# Changing a nanobody's interface with a transposase

Target, a transposase or one domain of it: MAKYRVHEAGVARAHERIEARQYVLDSTWTEVQPGAERRNAYLERHSWQEYAQWHLGLCEGAGEETKGRYAFAYGDLRRVHRSALIACVYRASEWHHKSVELAAHDLLQHLDEVAGIGDHE

Starting nanobody (VHH): QVQLQESGGGLVQAGGSLRLSCAASGSDIDNYRMGWYRQAPGKEREFVAAILYLNYRRYRDSVKGRFTISRDNAKNTVYLQMNSLKPEDTAVYYCAAVPALSLSTYRYWGQGTQVTVSS

Computed backbone of the complex, before any changes:
Amino acid sequence: MAKYRVHEAGVARAHERIEARQYVLDSTWTEVQPGAERRNAYLERHSWQEYAQWHLGLCEGAGEETKGRYAFAYGDLRRVHRSALIACVYRASEWHHKSVELAAHDLLQHLDEVAGIGDHE
Amino acid sequence: QVQLQESGGGLVQAGGSLRLSCAASGSDIDNYRMGWYRQAPGKEREFVAAILYLNYRRYRDSVKGRFTISRDNAKNTVYLQMNSLKPEDTAVYYCAAVPALSLSTYRYWGQGTQVTVSS
């Protein structure tokens, strides 16, 4: 089982993207999740640091210039997806990565508040 | 169940400062995402500030640079330092708590404290 720690820069960047209204509320994460081709195309035009900042978790022991280093994607490399944040919550909870789970919950709540979703009481 | 009690409101002249406190009981604020909201007469309740995991702080645009949210876990209390107050900041200010590990958006609310900013 891979060991992860929370990627603080990725969490911060996700909050910034939500403030900038760069999100999708209605998607099915399994249908929109970027595959290898899209990830490779992104890395041809962007740095590893930019790629990393699309992820809430860092896999300990993996090289920094590898895709295996970065986990818990919260978007499609263009916009934050609400469905991705929910998936991050479930995966982090299932694998007991509490720091990532807390960050994903924070991001989901931030997004829902900005977008006007949810109960007020 | 967490219970929240705001204090520190009052009447202040424009340009002045106030510090609001939100004392929590019944649970540790570590288990919650804490925030401040406000409601002026005839208006909807609106977001003011929140303090999130990793000490990320979020502010309504109109209060950025003037208001600062902070927490003191030892006192189980959250603060809102309000500087350079303007008449449009006049409202009842509410402390809010959301469980940190819940998908629910339900918020526990305090009773509110009145802030009145005179010209």
């Amino acid at each position: 089982m891979a060991k992860y720690r929370v990627h603080e820069a990725g969490v911060a960047r996700a909050h910034e993207r939500i403030e900038a209204r760069q999100y999708v509320l209605d998607s099915t994460w399994t249908e929109v999740q970027p595959g290898a081709e899209r990830r490779n195309a992104y890395l041809e035009r962007h740095s590893w640091q930019e790629y990393a900042q699309w992820h809430l978790g860092l896999c300990e022991g993996a090289g920094e210039e590898t895709k295996g280093r970065y986990a818990f994607a919260y978007g499609d490399l263009r916009r934050v997806h609400r469905s991705a944040l929910i998936a991050c919550v479930y995966r982090a909870s299932e694998w007991h990565h509490k720091s990532v789970e807390l960050a994903a919950h924070d991001l989901l709540q931030h997004l829902d508040e900005v977008a006007g979703i949810g109960d007020h009481e | 169940q967490v219970q929240l009690q705001e204090s520190g409101g009052g009447l202040v002249q424009a340009g002045g400062s106030l510090r609001l406190s939100c004392a929590a009981s019944g649970s540790d604020i570590d288990n919650y995402r804490m925030g401040w909201y406000r409601q002026a007469p005839g208006k909807e309740r609106e977001f003011v500030a929140a303090i999130l995991y990793l000490n990320y702080r979020r502010y309504r645009d109109s209060v950025k640079g003037r208001f600062t949210i902070s927490r003191d876990n030892a006192k189980n209390t959250v603060y809102l330092q309000m500087n350079s107050l303007k008449p449009e900041d006049t409202a009842v200010y509410y402390c809010a708590a959301v469980p940190a590990l819940s998908l629910s958006t339900y918020r526990y609310w305090g009773q509110g404290t009145q802030v009145t900013v005179s010209s």

The site was a largely helical surface. The binder's CDR2 loop lay across target Glu8 to Glu19 and Ser99 to Glu113, a mix of acidic residues, histidines and small hydrophobic patches, while CDR3 reached toward target His105 and Gly118. Numbering is sequential along each chain and follows no antibody scheme. All structures and outcomes came from computational prediction, and none was measured in an assay.

## 1. T105R

T105R in the binder was predicted to strengthen binding. In CDR3, Thr105 had rested against target Gly118. The longer arginine reached target Gln109 and formed a salt bridge with target Asp112, despite the positive target Arg82 nearby. The added reach and charge pairing may have helped in this background. This mutant became the working design.

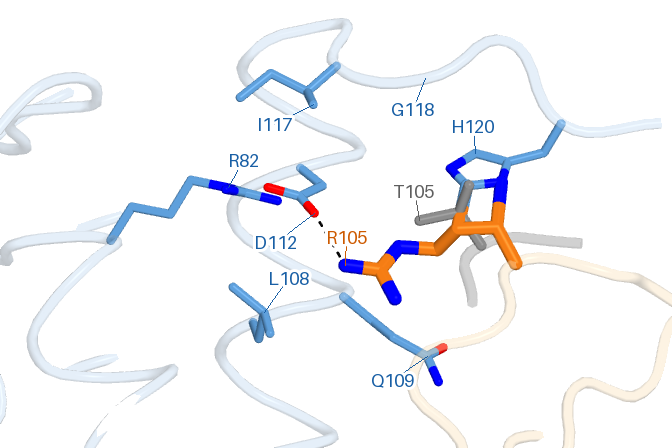
T105R near target Arg82, Gln109, Asp112 and Gly118, with the old side chain gray, the new one orange and target residues blue. Throughout, dashed lines are the polar contacts of just the one model drawn; the text follows the consensus of the predictions, so the two can differ.

## 2. P99N, S102H and R105S

With P99N, S102H and R105S, the binder was predicted to hold the target more loosely. In CDR3, Asn99 and His102 made backbone hydrogen bonds to target Gln109, and His102 another to target His105. Ser105 also hydrogen-bonded to target Gln109, but the salt bridge to target Asp112 was gone. No single change could be blamed, and none was kept.

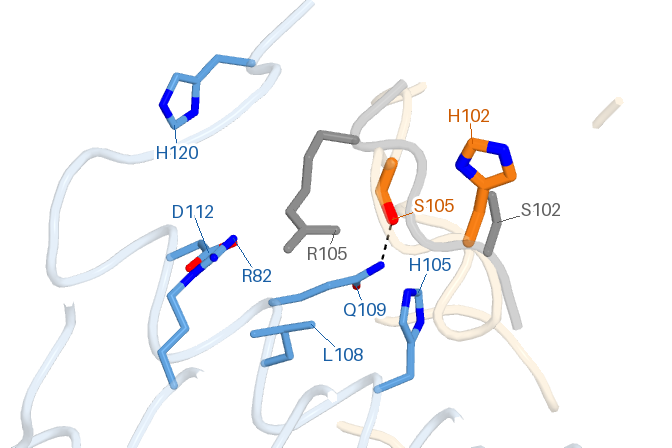
R105S and S102H near target His105, Gln109 and Asp112.

## 3. L101G

L101G was a predicted loss for binding. The CDR3 leucine had lain against target Lys98, Glu101 and Leu102, whereas glycine offered a backbone hydrogen bond to target His105. Lost side-chain packing may have outweighed that bond and the new contacts from binder Leu52 and Ser102. The working design stayed as it was.

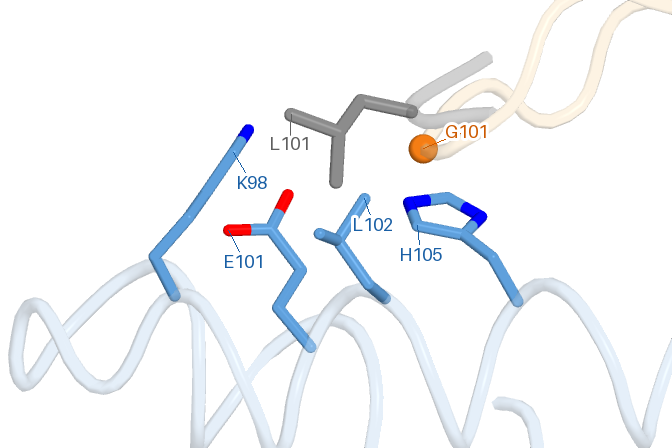
L101G beside target Lys98, Glu101, Leu102 and His105.

## 4. R58K, S102N and R107K

What R58K, S102N and R107K did to predicted binding was weaken it. In CDR2, Lys58 kept the salt bridge to target Glu113 but lost the one to target Glu19 and the hydrogen bond to target His110. In CDR3, Lys107 no longer paired with target Glu113, and Asn102 only grazed target His105. Arginine's broad guanidinium group may link partners that lysine cannot, though the changes were not separated. All were dropped.

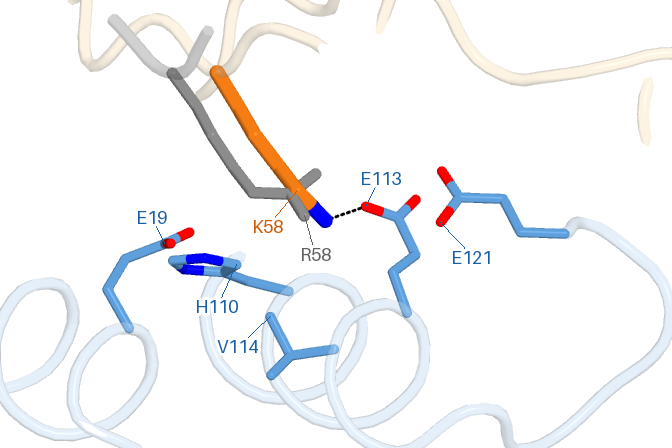
R58K near target Glu19, His110 and Glu113.

## 5. D28T, L52Q and L101G

My read on D28T, L52Q and L101G together was a gain in predicted affinity. In CDR2, Leu52 had simply leaned on target Asp106; Gln52 added a hydrogen bond to it and reached target His15. Position 28 in CDR1 made no stable contact before or after, and Gly101 gave up the leucine's packing. Since L101G alone had done worse, a polar amide beside the target's aspartate was a plausible but unisolated source of the gain. All three changes entered the working design.

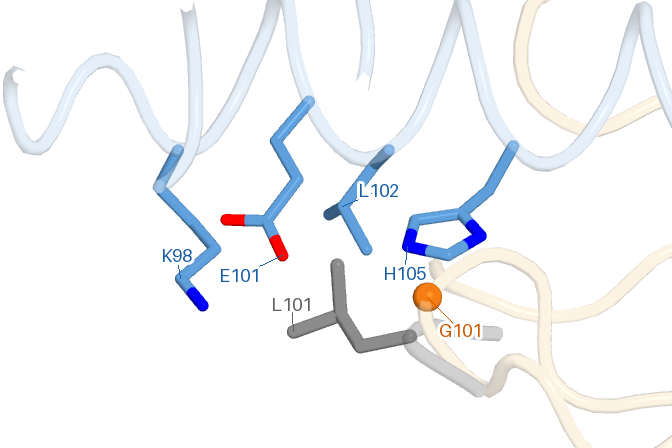
L101G with target Lys98, Glu101, Leu102 and His105.

## 6. A100Y

A100Y in the binder greatly weakened predicted binding. Ala100 in CDR3 had lightly brushed target Leu102, His105, Asp106 and Gln109. Tyrosine settled against target Leu102 and binder Tyr53 reached target Ser99, but binder Asn31, Tyr56 and Pro99 lost contacts with target Leu102, Glu16 and Gln109, respectively. Accommodating the tyrosine's hydroxyl may have disturbed the surrounding fit. The change was not kept.

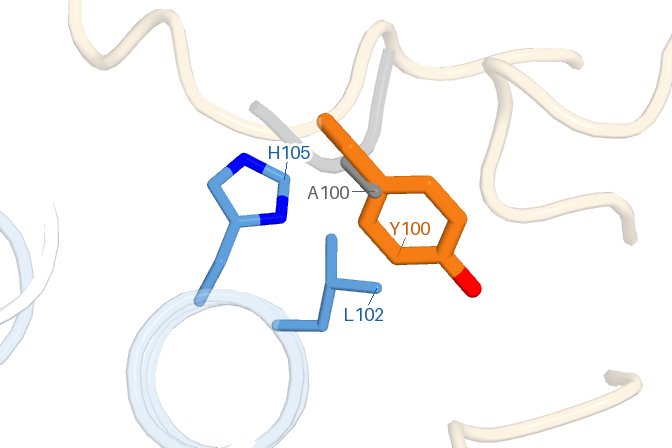
A100Y near target Leu102 and His105, with the old binder overlaid on the new pose.

## 7. Y53T

With Y53T, the binder was predicted to hold the target far more loosely. Tyr53 in CDR2 had covered target Leu102, Ala103 and Asp106, with a backbone hydrogen bond to the last. The mutant could not be placed reliably, so its contacts were unknown. Threonine was probably too small to replace the ring on this partly hydrophobic patch, and Tyr53 stayed.

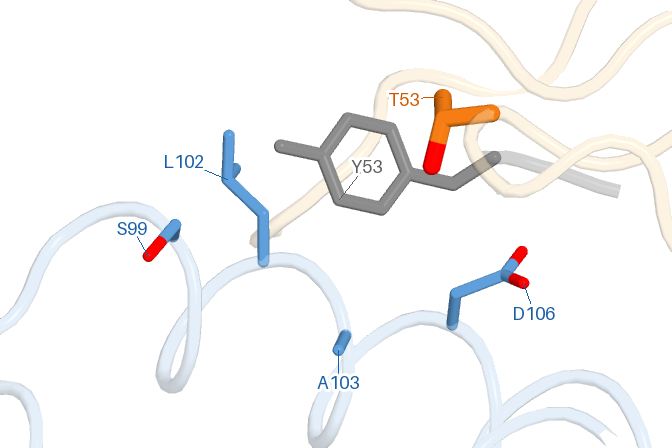
Y53T overlaid on the earlier pose, beside target Ser99, Leu102, Ala103 and Asp106.

## 8. R58Y

R58Y was a large predicted loss for binding. Binder Arg58 had formed salt bridges with target Glu19 and Glu113 and a hydrogen bond with target His110. No dependable pose emerged for the mutant. A neutral ring presumably could not stand in for a positive charge between two carboxylates. Arg58 was retained.

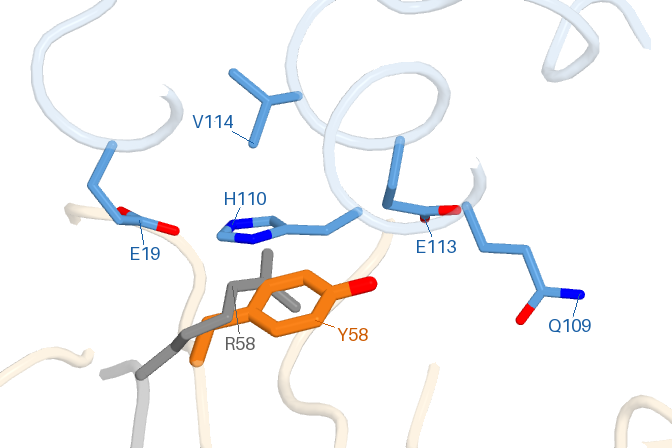
R58Y with target Glu19, His110 and Glu113.

## 9. N31D, Y56V and V98W

What N31D, Y56V and V98W did to modelled binding was weaken it sharply. Asn31 in CDR1 had contacted target Leu102, Tyr56 in CDR2 had lain on target His15 and Glu16, and Val98 in CDR3 had skimmed target Gln109. The mutant's placement was uncertain. Added negative charge, a lost ring or extra bulk could each have contributed, and the set was discarded.

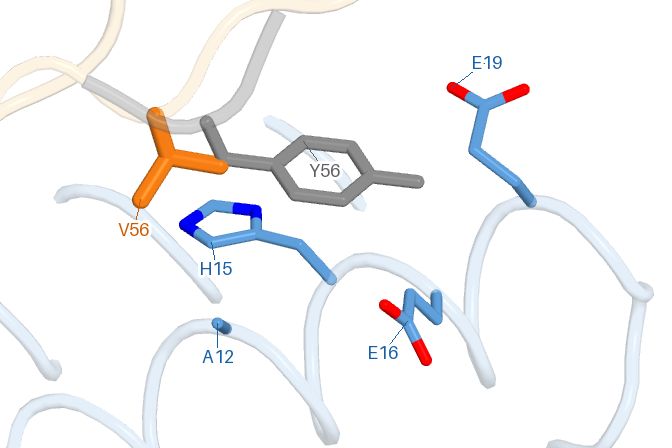
Y56V near target Ala12, His15, Glu16 and Glu19.

## 10. R105S

My read on R105S was probably no real difference in predicted affinity. Serine gave up the salt bridge to target Asp112 and only brushed target His120, but it also removed a positive charge from beside target Arg82. Those effects may have cancelled in this background. The working design kept Arg105.

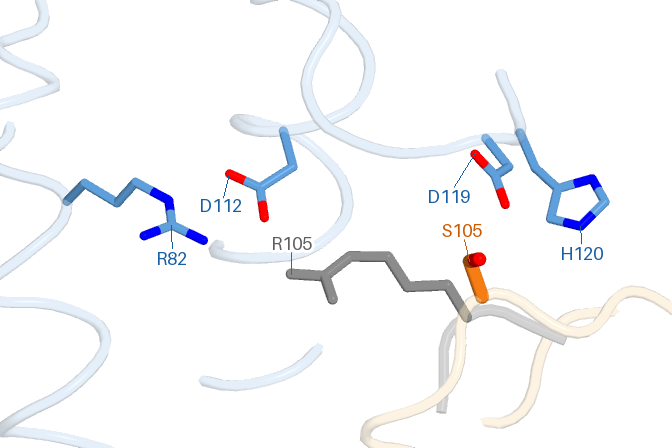
R105S near target Arg82, Asp112 and His120.

## 11. Y56T

Y56T in the binder was predicted to weaken binding severely. Threonine made no lasting contact in place of the ring's packing on target His15 and Glu16, and the pose shifted. Binder Gln52 lost its contact with target His15 and its hydrogen bond to target Asp106, while binder Arg33 and Phe47 found new contacts. The ring seemed to help hold CDR2 in position, and it stayed.

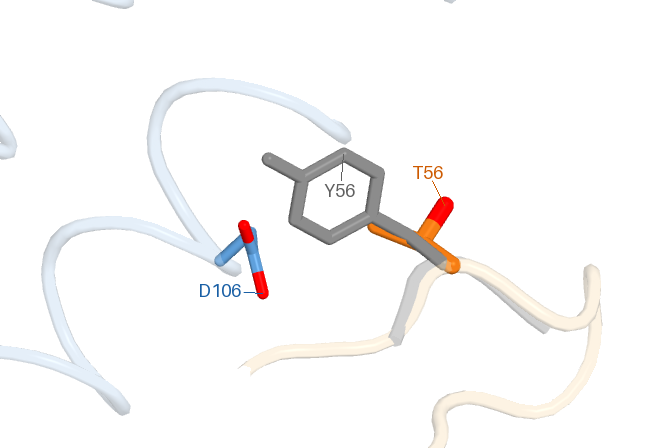
Y56T and target Asp106, with the old binder overlaid on the new pose.

## 12. G101E

With G101E, the binder was predicted to hold the target about as well as the working design. The new glutamate rested on target Leu102 and made a backbone hydrogen bond to target His105, both of which glycine had only grazed. Elsewhere, binder Arg105 lost its salt bridge to target Asp112. Gains and losses may have balanced, and Gly101 was kept.

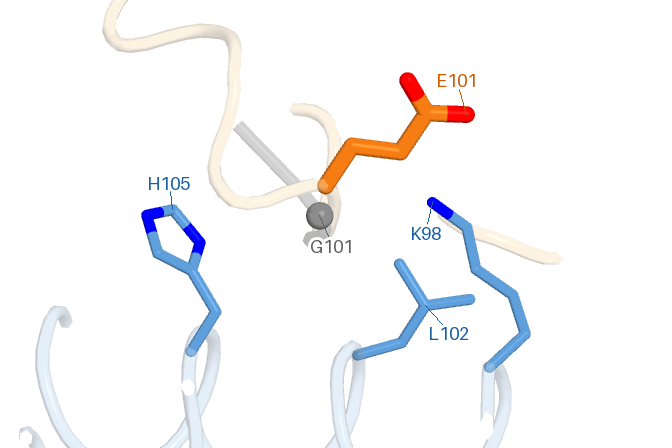
G101E beside target Lys98, Leu102 and His105.

## 13. Y106V

Y106V was a large loss for computed binding. Neither residue at this CDR3 position made a steady target contact. The salt bridge from binder Arg105 to target Asp112 disappeared, but other mutants had lost it without penalty, so the contacts did not explain the result. Tyr106 may have supported the loop's shape, and it was retained.

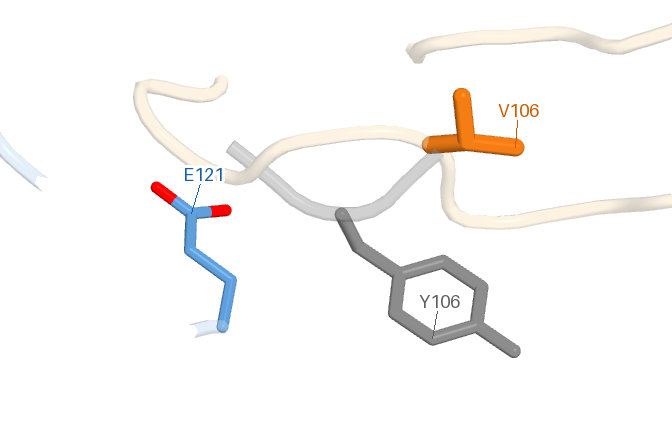
Y106V with target Glu121.

## 14. A100F

What A100F did to predicted binding was strengthen it. Phe100 itself made only glancing contact with target Leu102 and Asp106. Elsewhere, binder Arg33 gained a salt bridge to target Asp106, and binder Tyr53 gained packing and a hydrogen bond with target Ser99, while binder Asn31 and Pro99 lost contacts. The benefit therefore looked indirect. The contrast with A100Y suggested that a ring fitted here provided it carried no hydroxyl. This mutant became the working design.

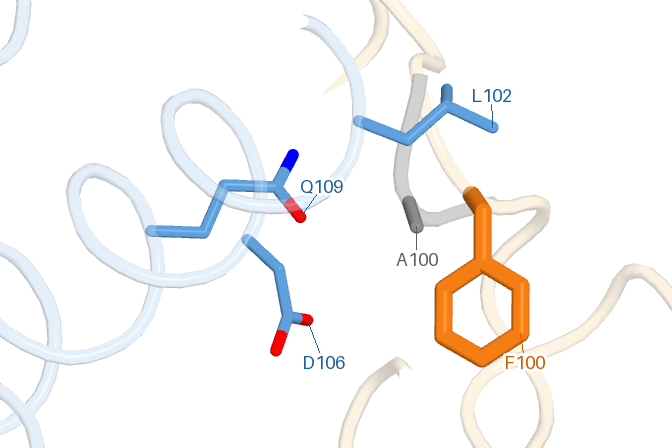
A100F near target Leu102, Asp106 and Gln109.

## 15. Y56N

My read on Y56N was a large loss in predicted affinity. Tyr56 had spanned target Ala12, His15 and Glu16, whereas asparagine found no stable partner. Binder Gln52 and Tyr53 also lost hydrogen bonds, despite some new packing elsewhere. As with threonine, a short polar side chain apparently could not replace the ring. The change was dropped.

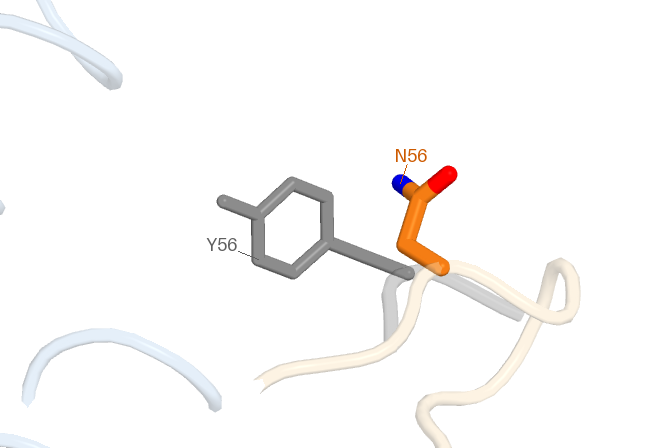
Y56N with the old binder overlaid on the new pose and no target residue close enough to draw.

## 16. Q52S, V98G and P99L

With Q52S, V98G and P99L, the binder was expected to hold the target much more loosely. Gln52 had engaged target His15 and Asp106, while Val98 and Pro99 in CDR3 had little or no direct contact. The mutant had no reliable pose. Serine's shorter reach or an altered CDR3 backbone could have been responsible, and none of the changes was kept.

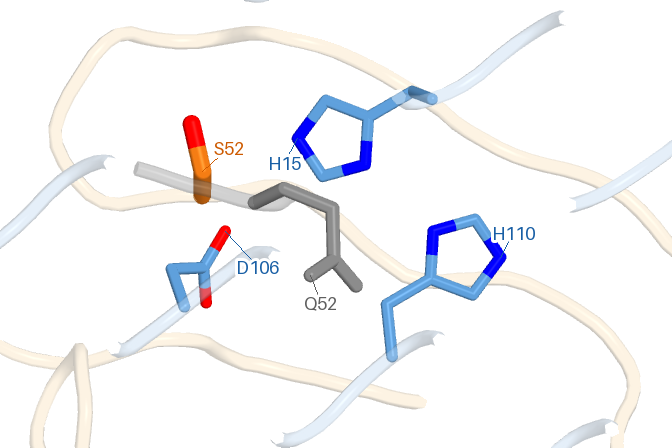
Q52S overlaid on the earlier pose, near target His15, Asp106 and His110.

## 17. Q52D

Q52D was a large predicted loss for binding. Glutamine had touched target His15 and hydrogen-bonded to target Asp106, and the mutant could not be positioned with confidence. Aspartate is shorter and would put a negative charge near that target carboxylate, a likely mismatch. Gln52 stayed.

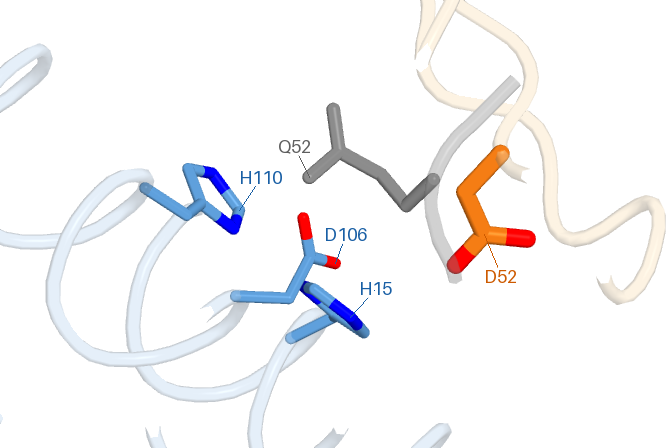
Q52D overlaid on the earlier pose, near target His15, Asp106 and His110.

## 18. V98I

V98I left predicted binding about where it was. Both side chains only skimmed target Gln109, so the extra carbon apparently added little. Binder Arg33 lost its salt bridge to target Asp106 without evident cost, which argued against that bridge alone explaining the A100F gain. Val98 was kept.

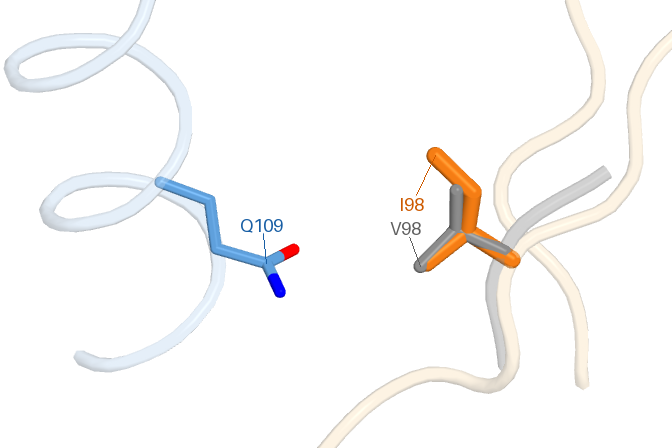
V98I beside target Gln109.

## The final design and what the target favors

The best design was mutant 14, which carried D28T, L52Q, A100F, L101G and T105R. It was predicted to bind far better than the starting nanobody, with a confidently modelled interface.

Final sequence: QVQLQESGGGLVQAGGSLRLSCAASGSTIDNYRMGWYRQAPGKEREFVAAIQYLNYRRYRDSVKGRFTISRDNAKNTVYLQMNSLKPEDTAVYYCAAVPFGSLSRYRYWGQGTQVTVSS

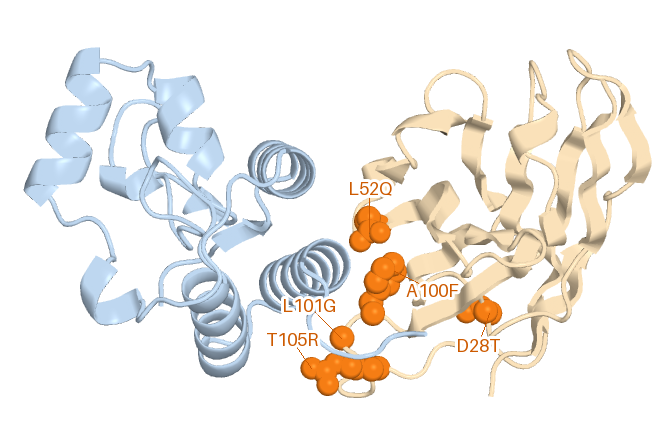
The final complex, with the target pale blue, the binder pale orange and the side chains that differ from the start as orange spheres.

The predictions favored a binder anchored through CDR2. Aromatic rings suited two positions: Tyr53 over target Ser99, Leu102, Ala103 and Asp106, and Tyr56 over target Ala12, His15 and Glu16. Position 52 favored a neutral hydrogen-bonding side chain long enough to reach target His15 and Asp106, as glutamine did. Position 58 favored arginine, bridging target Glu19 and Glu113. Binder Leu54 added hydrophobic contact with target Val6 and Val11, and binder Arg107 and Arg45 paired with target Glu113 and Glu121, though none of these three was tested alone.

In CDR3, the predictions favored phenylalanine at 100 and tyrosine at 106, although neither made much direct contact. There was more latitude at 98 (valine or isoleucine), 101 (glycine or glutamate) and 105, where arginine improved on threonine but serine later did about as well.

The changes to avoid, on these predictions, were small side chains in place of binder Tyr53, Tyr56 or Tyr106, an acid at 52, tyrosine at 100, and loss of the arginine at 58.